Reshaping a minibinder against E. coli YbhB

The surface this binder covers on YbhB, a UPF0098 family protein from Escherichia coli, is made mostly of loops. It offers prolines, a methionine and aromatic rings to pack against, along with backbone groups and charged side chains that can form hydrogen bonds. The 63-residue minibinder meets it mainly with its second and third helices. Every structure and outcome here is computed, and none is measured.

Target sequence: MKLISNDLRDGDKLPHRHVFNGMGYDGDNISPHLAWDDVPAGTKSFVVTCYDPDAPTGSGWWHWVVVNLPADTRVLPQGFGSGLVAMPDGVLQTRTDFGKTGYDGAAPPKGETHRYIFTVHALDIERIDVDEGASGAMVGFNVHFHSLASASITAMFS

Starting binder: GRPKISKKKFRELFRELKKEFPELTPNQIVQIIYWALGYYGKKNATFETAAKFAEKFERYLRQ

The predicted pose of the binder on its target:
């Protein structure tokens, strides 16, 4: 499985467009373009996440959680997570550590460099049975038992 | 590097912020304290300055 982006390069700085628009940051709060290929046989859905493992919370910071993407999905356009388009039928964004659904960009404490890990997971089931209130941990539990493959791009920001 | 703060001061800030902002989760309170530490530095990260971050965060949640 292979993940690419028109907006991101693995190991590079997160562009300003994808930075948070608050807490001392003046980003645009727009989700990046993500595209994937080399999907395993038997894939029935995808999960896409953005996760900061470096946030000083003891459990990181979930920036974006998208579940139940159809098996024929190969691209999320720029802004998919930013309230610019209606979610396709059956696709769900769940609660992030911001306490709401949708993409919220990087906002590390000043003087800290954090990793922002964008991941696609190919699942062997059509749907995980969660609602918008599901935490990143609850979604991660479902991914653990149903993932056939995953791919990631890590962006850095400070 | 991450700003250093005593366990006692952190616990006091956490308790005061959670009391004033009961709708915020523990992770959100921790993050707010570290936003205040990063922005103001150790000496100036107080309940007053951290509460300013908490208020801005709550306003964002309501948009």
């Amino acid at each position: 499985m292979k993940l690419i982006s028109n907006d991101l390069r693995d190991g590079d700085k997160l562009p300003h467009r994808h930075v948070f628009n608050g807490m001392g940051y003046d980003g645009d709060n727009i989700s990046p373009h993500l595209a994937w290929d080399d999907v395993p046989a038997g894939t029935k859905s995808f999960v896409v996440t953005c996760y900061d493992p470096d946030a000083p919370t003891g459990s990181g910071w979930w920036h974006w959680v998208v579940v139940n993407l159809p098996a024929d999905t190969r691209v999320l356009p720029q802004g998919f997570g930013s309230g610019l388009v209606a979610m396709p039928d059956g696709v769900l964004q769940t609660r992030t550590d911001f306490g709401k659904t949708g993409y919220d960009g990087a906002a590390p404490p000043k003087g800290e460099t954090h990793r922002y890990i964008f991941t696609v997971h190919a699942l062997d089931i059509e749907r995980i049975d969660v609602d918008e209130g599901a935490s990143g941990a609850m979604v991660g539990f479902n991914v653990h038992f149903h993932s056939l493959a995953s791919a990631s791009i890590t962006a850095m920001f400070s | 590097g991450r700003p250093k703060i005593s366990k006692k001061k952190f616990r006091e800030l956490f308790r005061e912020l959670k009391k004033e902002f009961p709708e915020l989760t523990p992770n959100q309170i921790v993050q707010i304290i570290y936003w205040a530490l990063g922005y103001y530095g150790k000496k100036n990260a107080t309940f007053e300055t951290a509460a300013k971050f908490a208020e801005k965060f709550e306003r964002y949640l309501r948009q």

Each step makes one or more substitutions in the baseline, the best binder so far, and is judged against it.

Q: Binder Q31, in helix 2, rests against target W61. With Q31→W, is binding tightened or loosened?

A: Loosened, the prediction says, so the baseline stays. The tryptophan reaches target A55, P56, W61, A107, P108, P109 and H114. Touching more need not mean fitting better, and the rigid ring may be too bulky here.

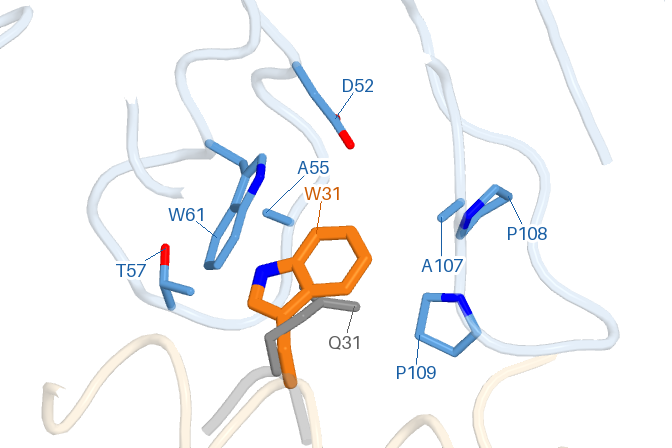
Q31→W, with the old side chain in gray, the new one in orange and target residues including A55, W61 and P109 in blue. Each close-up shows one of several predicted models, with close polar atoms joined by dashes; some don't hold up in repeat predictions, and the text doesn't count them.

Q: Binder Y39, in helix 2, only grazes target K110. Would Y39→Q strengthen the grip?

A: No, the predicted grip is far weaker, and tyrosine stays. The binder can no longer be placed reliably. So faint a contact does not explain so large a loss.

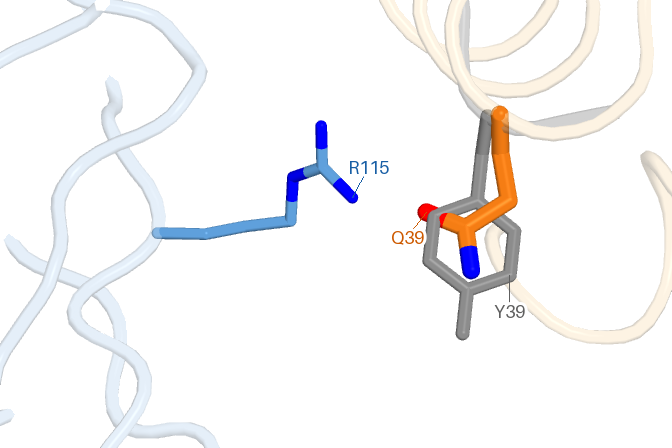
Y39→Q near target R115, with the old binder laid onto the new pose.

Q: Binder V30 touches target T57, binder F57 meets target M23 and F98, and binder L61 meets target K100. Would V30→I/F57→M/L61→I tighten or loosen the grip?

A: Loosen it greatly, in the model, so the set is dropped. No trustworthy pose emerges. All three positions remain hydrophobic, which suggests that shape matters too, but no single substitution can be blamed.

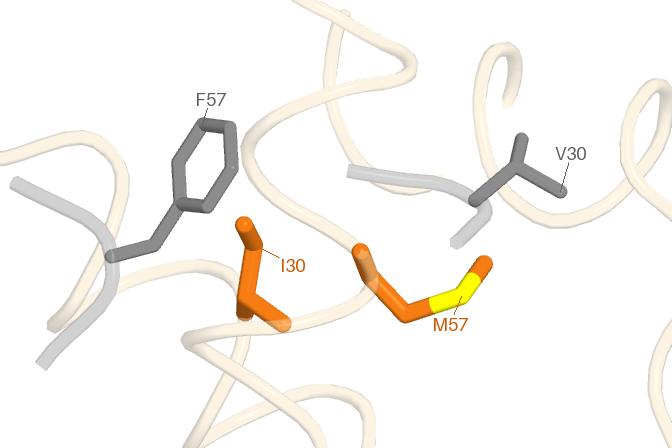
F57→M and V30→I, with the old binder overlaid on the new pose.

Q: Binder Q31 still leans on target W61. If we make Q31→M, do we lose affinity?

A: No, we gain predicted affinity, and this becomes the baseline. Methionine keeps target W61 and adds P56, T57 and P109, while binder W35 also reaches target W61. A flexible, nonpolar chain probably fills this space better than either polar glutamine or bulky tryptophan.

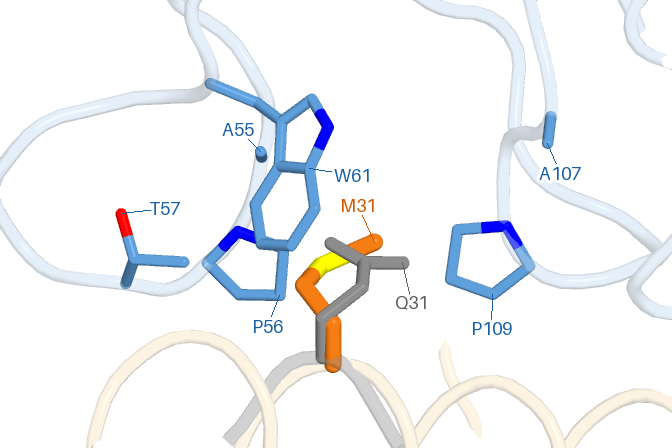
Q31→M among target P56, T57, W61 and P109.

Q: Binder Y39 now touches target G24, and binder F57 lies against target M23, W61 and F98. Binder Y60 contacts target F20, K100 and D104, hydrogen bonding to K100 and D104. Does Y39→M/F57→Y/Y60→M make a better or a worse binder?

A: A far worse one, as computed, with no dependable pose, so the baseline holds. Losing the tyrosine at 39 or 60 could be responsible, as could adding a hydroxyl in the greasy surroundings of position 57.

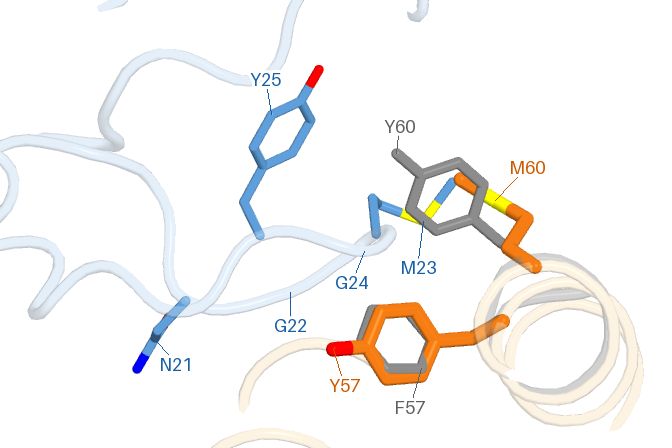
Y60→M and F57→Y near target N21 through Y25, with the old binder laid onto the new pose.

Q: Binder R2 forms a salt bridge with target E112, hydrogen bonds to the target's D54 backbone and touches its P56. Binder G38 brushes target K110, and binder F57 covers target M23, W61 and F98. Is R2→W/G38→F/F57→I harmful or helpful to the complex?

A: Very harmful, by prediction, and it is discarded. The model finds no convincing placement. Losing the arginine's charge is one plausible cause, though the other substitutions could matter as much.

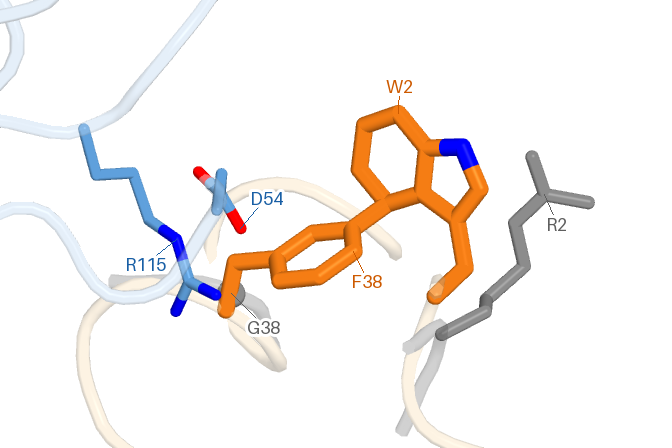
R2→W and G38→F with target D54 and R115, the old binder superimposed on the new pose.

Q: Binder N27 touches target T57 and hydrogen bonds to target S59. Binder W35 meets target M23, W61 and P109 and bonds to the A107 backbone, while binder Y39 touches target G24. With N27→S/W35→M/Y39→W, is binding tightened or loosened?

A: Loosened, by the look of the model, so nothing is kept. Binder S27 still touches target T57, binder M35 meets target M23, P108 and P109, and binder W39 spans target G24 and K110. The hydrogen bonds to target S59 and A107 are gone, however, and packing may not make up for them.

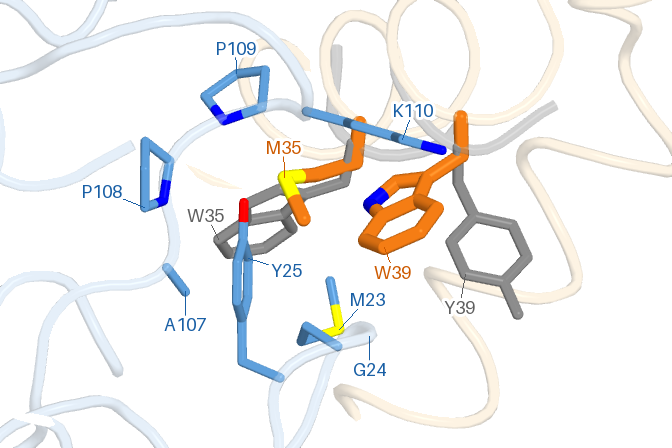
W35→M and Y39→W beside target M23, G24 and A107 through K110.

Q: Binder M31 nestles among target P56, T57, W61 and P109. Binder F57 covers target M23, W61 and F98, and binder L61 touches target G99. Would M31→Q/F57→M/L61→I strengthen the grip?

A: No, it sharply weakens the predicted grip, and the baseline stands. The pose is too uncertain to read. Undoing the helpful methionine probably contributes, but the starting binder docked with glutamine there, so the helix 3 substitutions likely add to the damage.

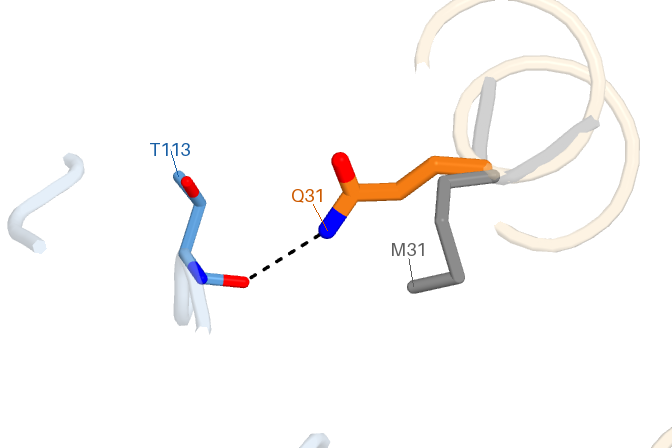
M31→Q near target T113, with the old binder overlaid on the new pose.

Q: Binder K56, in helix 3, hardly reaches target M23. Would K56→E tighten or loosen the grip?

A: Tighten it slightly, the model suggests, and E56 joins the baseline. The glutamate lies against target G22 and M23 and hydrogen bonds to the M23 backbone. A carboxylate can accept a bond from a backbone NH, which lysine's side chain cannot, and that may explain the small gain.

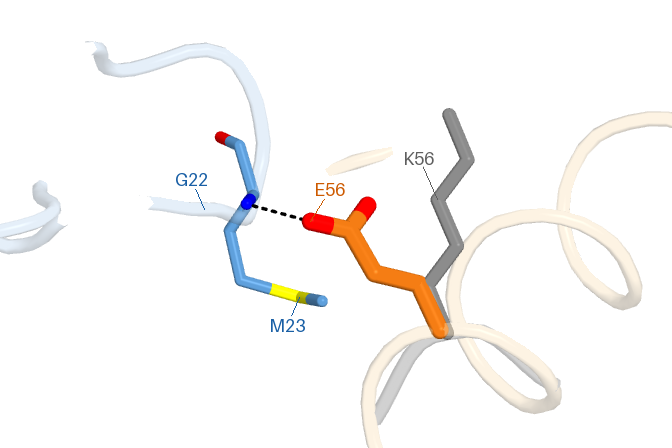
K56→E beside target G22 and M23.

Q: Binder L61 rests on target G99 and K100. If we make L61→I, do we lose affinity?

A: No, predicted affinity is kept, though without a gain leucine stays. Isoleucine only skims target F98 and K100, so close packing here seems to contribute little.

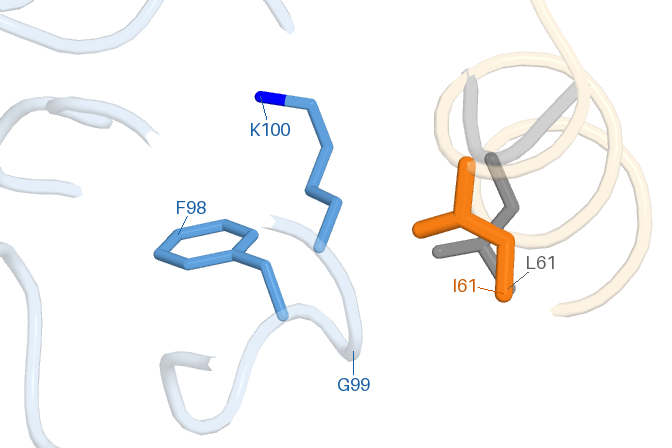
L61→I beside target F98, G99 and K100.

Q: Binder G1 shares a backbone hydrogen bond with target G111. Binder W35 meets target M23 and P109 and bonds to the A107 backbone, while binder F57 covers target M23, W61 and F98. Does G1→N/W35→V/F57→V give a better or a worse binder?

A: A much worse one in the prediction, and it is set aside. No clear binding position survives. Small valines probably cannot fill the space left by two aromatic side chains, although their effects are not separated from that of G1→N.

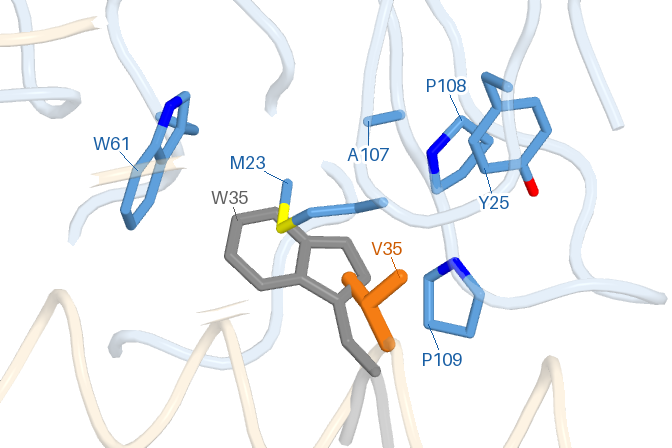
W35→V with target M23, W61, A107 and P109.

Q: Binder Y60 lies against target F20, K100 and D104, and its side chain hydrogen bonds to target N29 and D104. Is Y60→W harmful or helpful to the complex?

A: Neither; it is computed to be roughly neutral, and tyrosine remains. Tryptophan gives up those hydrogen bonds but keeps the packing and adds target F98. The broader ring may offset the lost polar contacts.

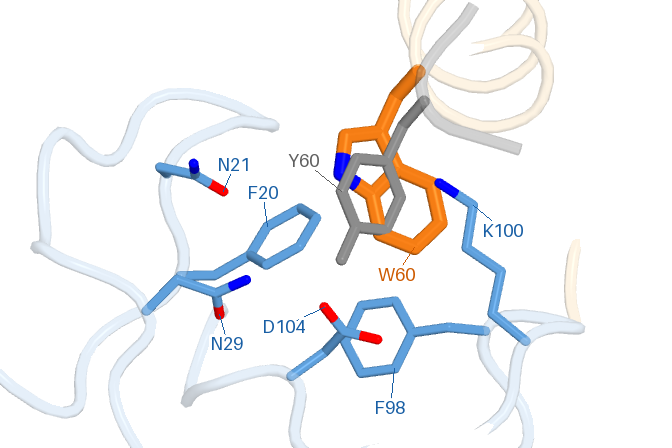
Y60→W among target F20, N29, F98, K100 and D104.

Q: Binder F57 sits on target M23, W61 and F98. With F57→M alone, is binding tightened or loosened?

A: Seemingly neither, in the model, so the baseline is unchanged. Methionine reaches the same target residues, suggesting that this patch needs hydrophobic coverage more than an aromatic ring as such.

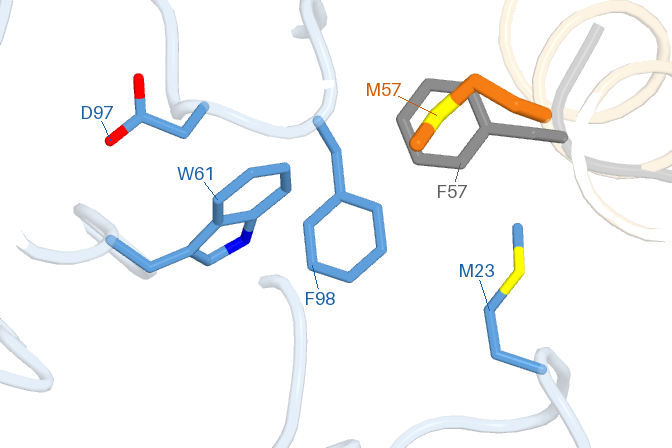
F57→M against target M23, W61, D97 and F98.

Q: Binder Y34, in helix 2, lies against target P56 and P109. Would Y34→F strengthen the grip?

A: No, predicted binding stays roughly where it was, and Y34 is retained. Phenylalanine meets the same prolines. Aromatic rings pack well against proline, so the hydroxyl appears dispensable.

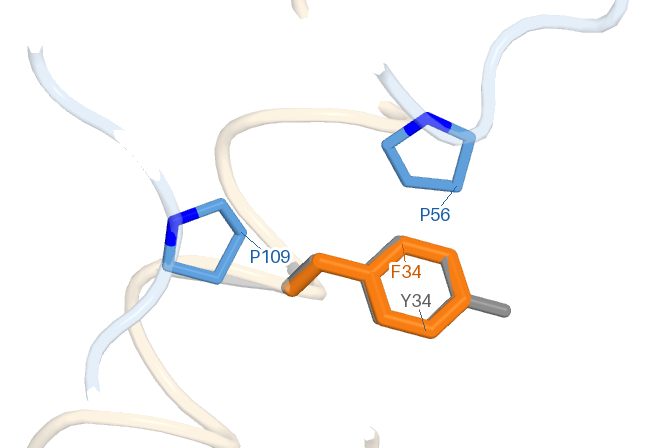
Y34→F beside target P56 and P109.

Q: Binder N27, in helix 2, touches target T57 and hydrogen bonds to target S59. Would N27→S alone tighten or loosen the grip?

A: Neither, the model suggests, and asparagine stays. Serine keeps the packing and loses the hydrogen bond at little apparent cost. That points toward positions 35 and 39 in the earlier N27→S/W35→M/Y39→W loss, although the baseline has since changed.

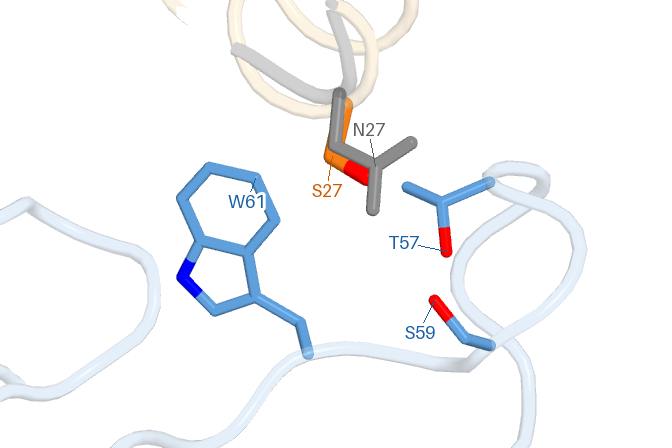
N27→S near target T57, S59 and W61.

Q: Binder P3 in the opening loop, E16 in helix 1 and E58 in helix 3 make no lasting contact with the target. If we make P3→I/E16→L/E58→L, do we lose affinity?

A: No, we are predicted to gain it, and all three enter the baseline. The new side chains make no lasting contact either, though binder V30 now touches target P56. The contacts hardly explain the gain. An effect on the binder's own fold is possible, and no one substitution can take the credit.

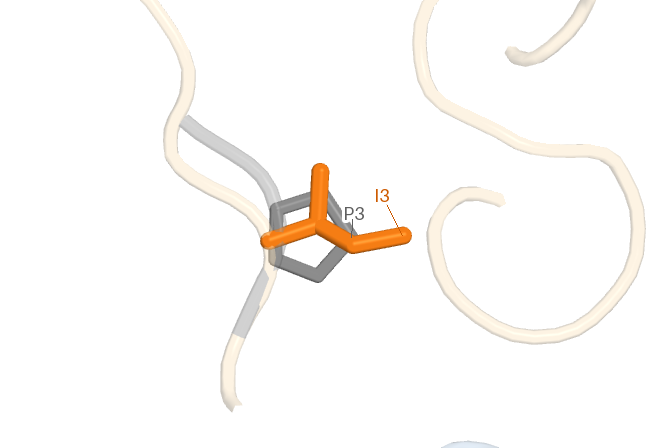
P3→I in the binder, with no target residue near enough to draw.

Q: Binder V30, in helix 2, touches target P56. Does V30→I make a better or a worse binder?

A: Neither; it stays comparable in the prediction, and valine is kept. Isoleucine touches target T57 instead, while binder Q28 loses its packing against target W61. The extra carbon seems to rearrange contacts without improving them.

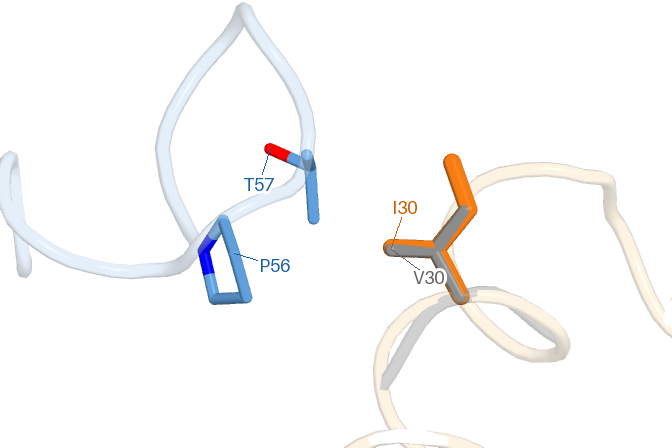
V30→I beside target P56 and T57.

Q: In the updated baseline, binder F57 still covers target M23, W61 and F98. Is F57→M harmful or helpful here?

A: Neither; it is again predicted to be about neutral, and F57 stays. Methionine keeps the same partners. V30→I, F57→M and L61→I are thus each tolerated alone in later baselines, yet very damaging together in the starting binder. Small costs may add up, or the improved interface may be more forgiving.

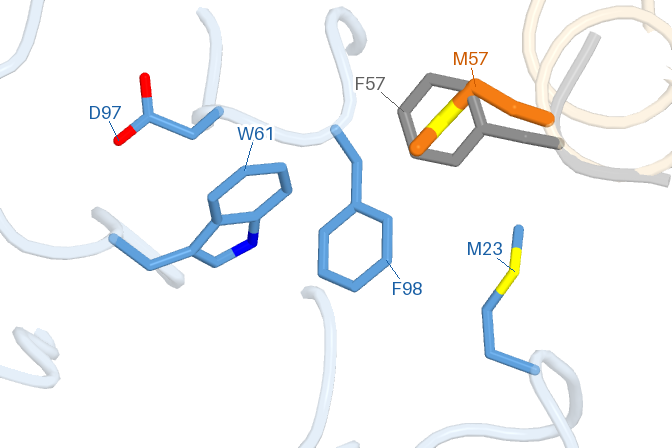
F57→M with target M23, W61, D97 and F98.

The best design carries P3→I/E16→L/Q31→M/K56→E/E58→L. It is predicted to be a far better binder than the starting one, with a confidently modelled interface.

Final binder: GRIKISKKKFRELFRLLKKEFPELTPNQIVMIIYWALGYYGKKNATFETAAKFAEEFLRYLRQ

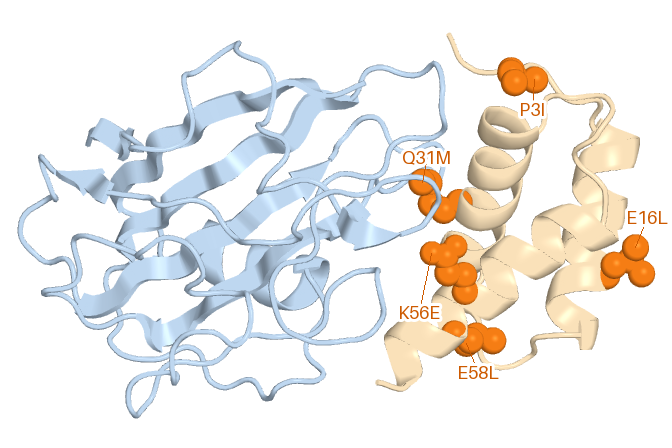
The whole final complex, with the target in pale blue, the binder in pale orange and side chains that differ from the start as orange spheres.

So what does YbhB want from a binder? Along helix 2, the predictions favor a flexible hydrophobic side chain at 31, where methionine fits among target P56, T57, W61 and P109. Either tyrosine or phenylalanine serves at 34. The best design also keeps W35, which combines packing with a hydrogen bond to the target's A107 backbone, and Y39, which matters more than its light contacts suggest.

Along helix 3, the predictions favor phenylalanine or methionine at 57 over target M23, W61 and F98, and a large aromatic at 60 against target F20, K100 and D104. Glutamate at 56, bonding to the target's M23 backbone, brings a slight advantage. Binder R2 pairs with target E112, and binder Q28 bonds to the backbone of target D97 and F98, though neither is tested alone.

The predictions argue against tryptophan at 31, glutamine at 39, and replacing several interface residues at once, as in every combination that removes binder W35 or F57. They also show that positions with no steady contact with the target can be worth changing.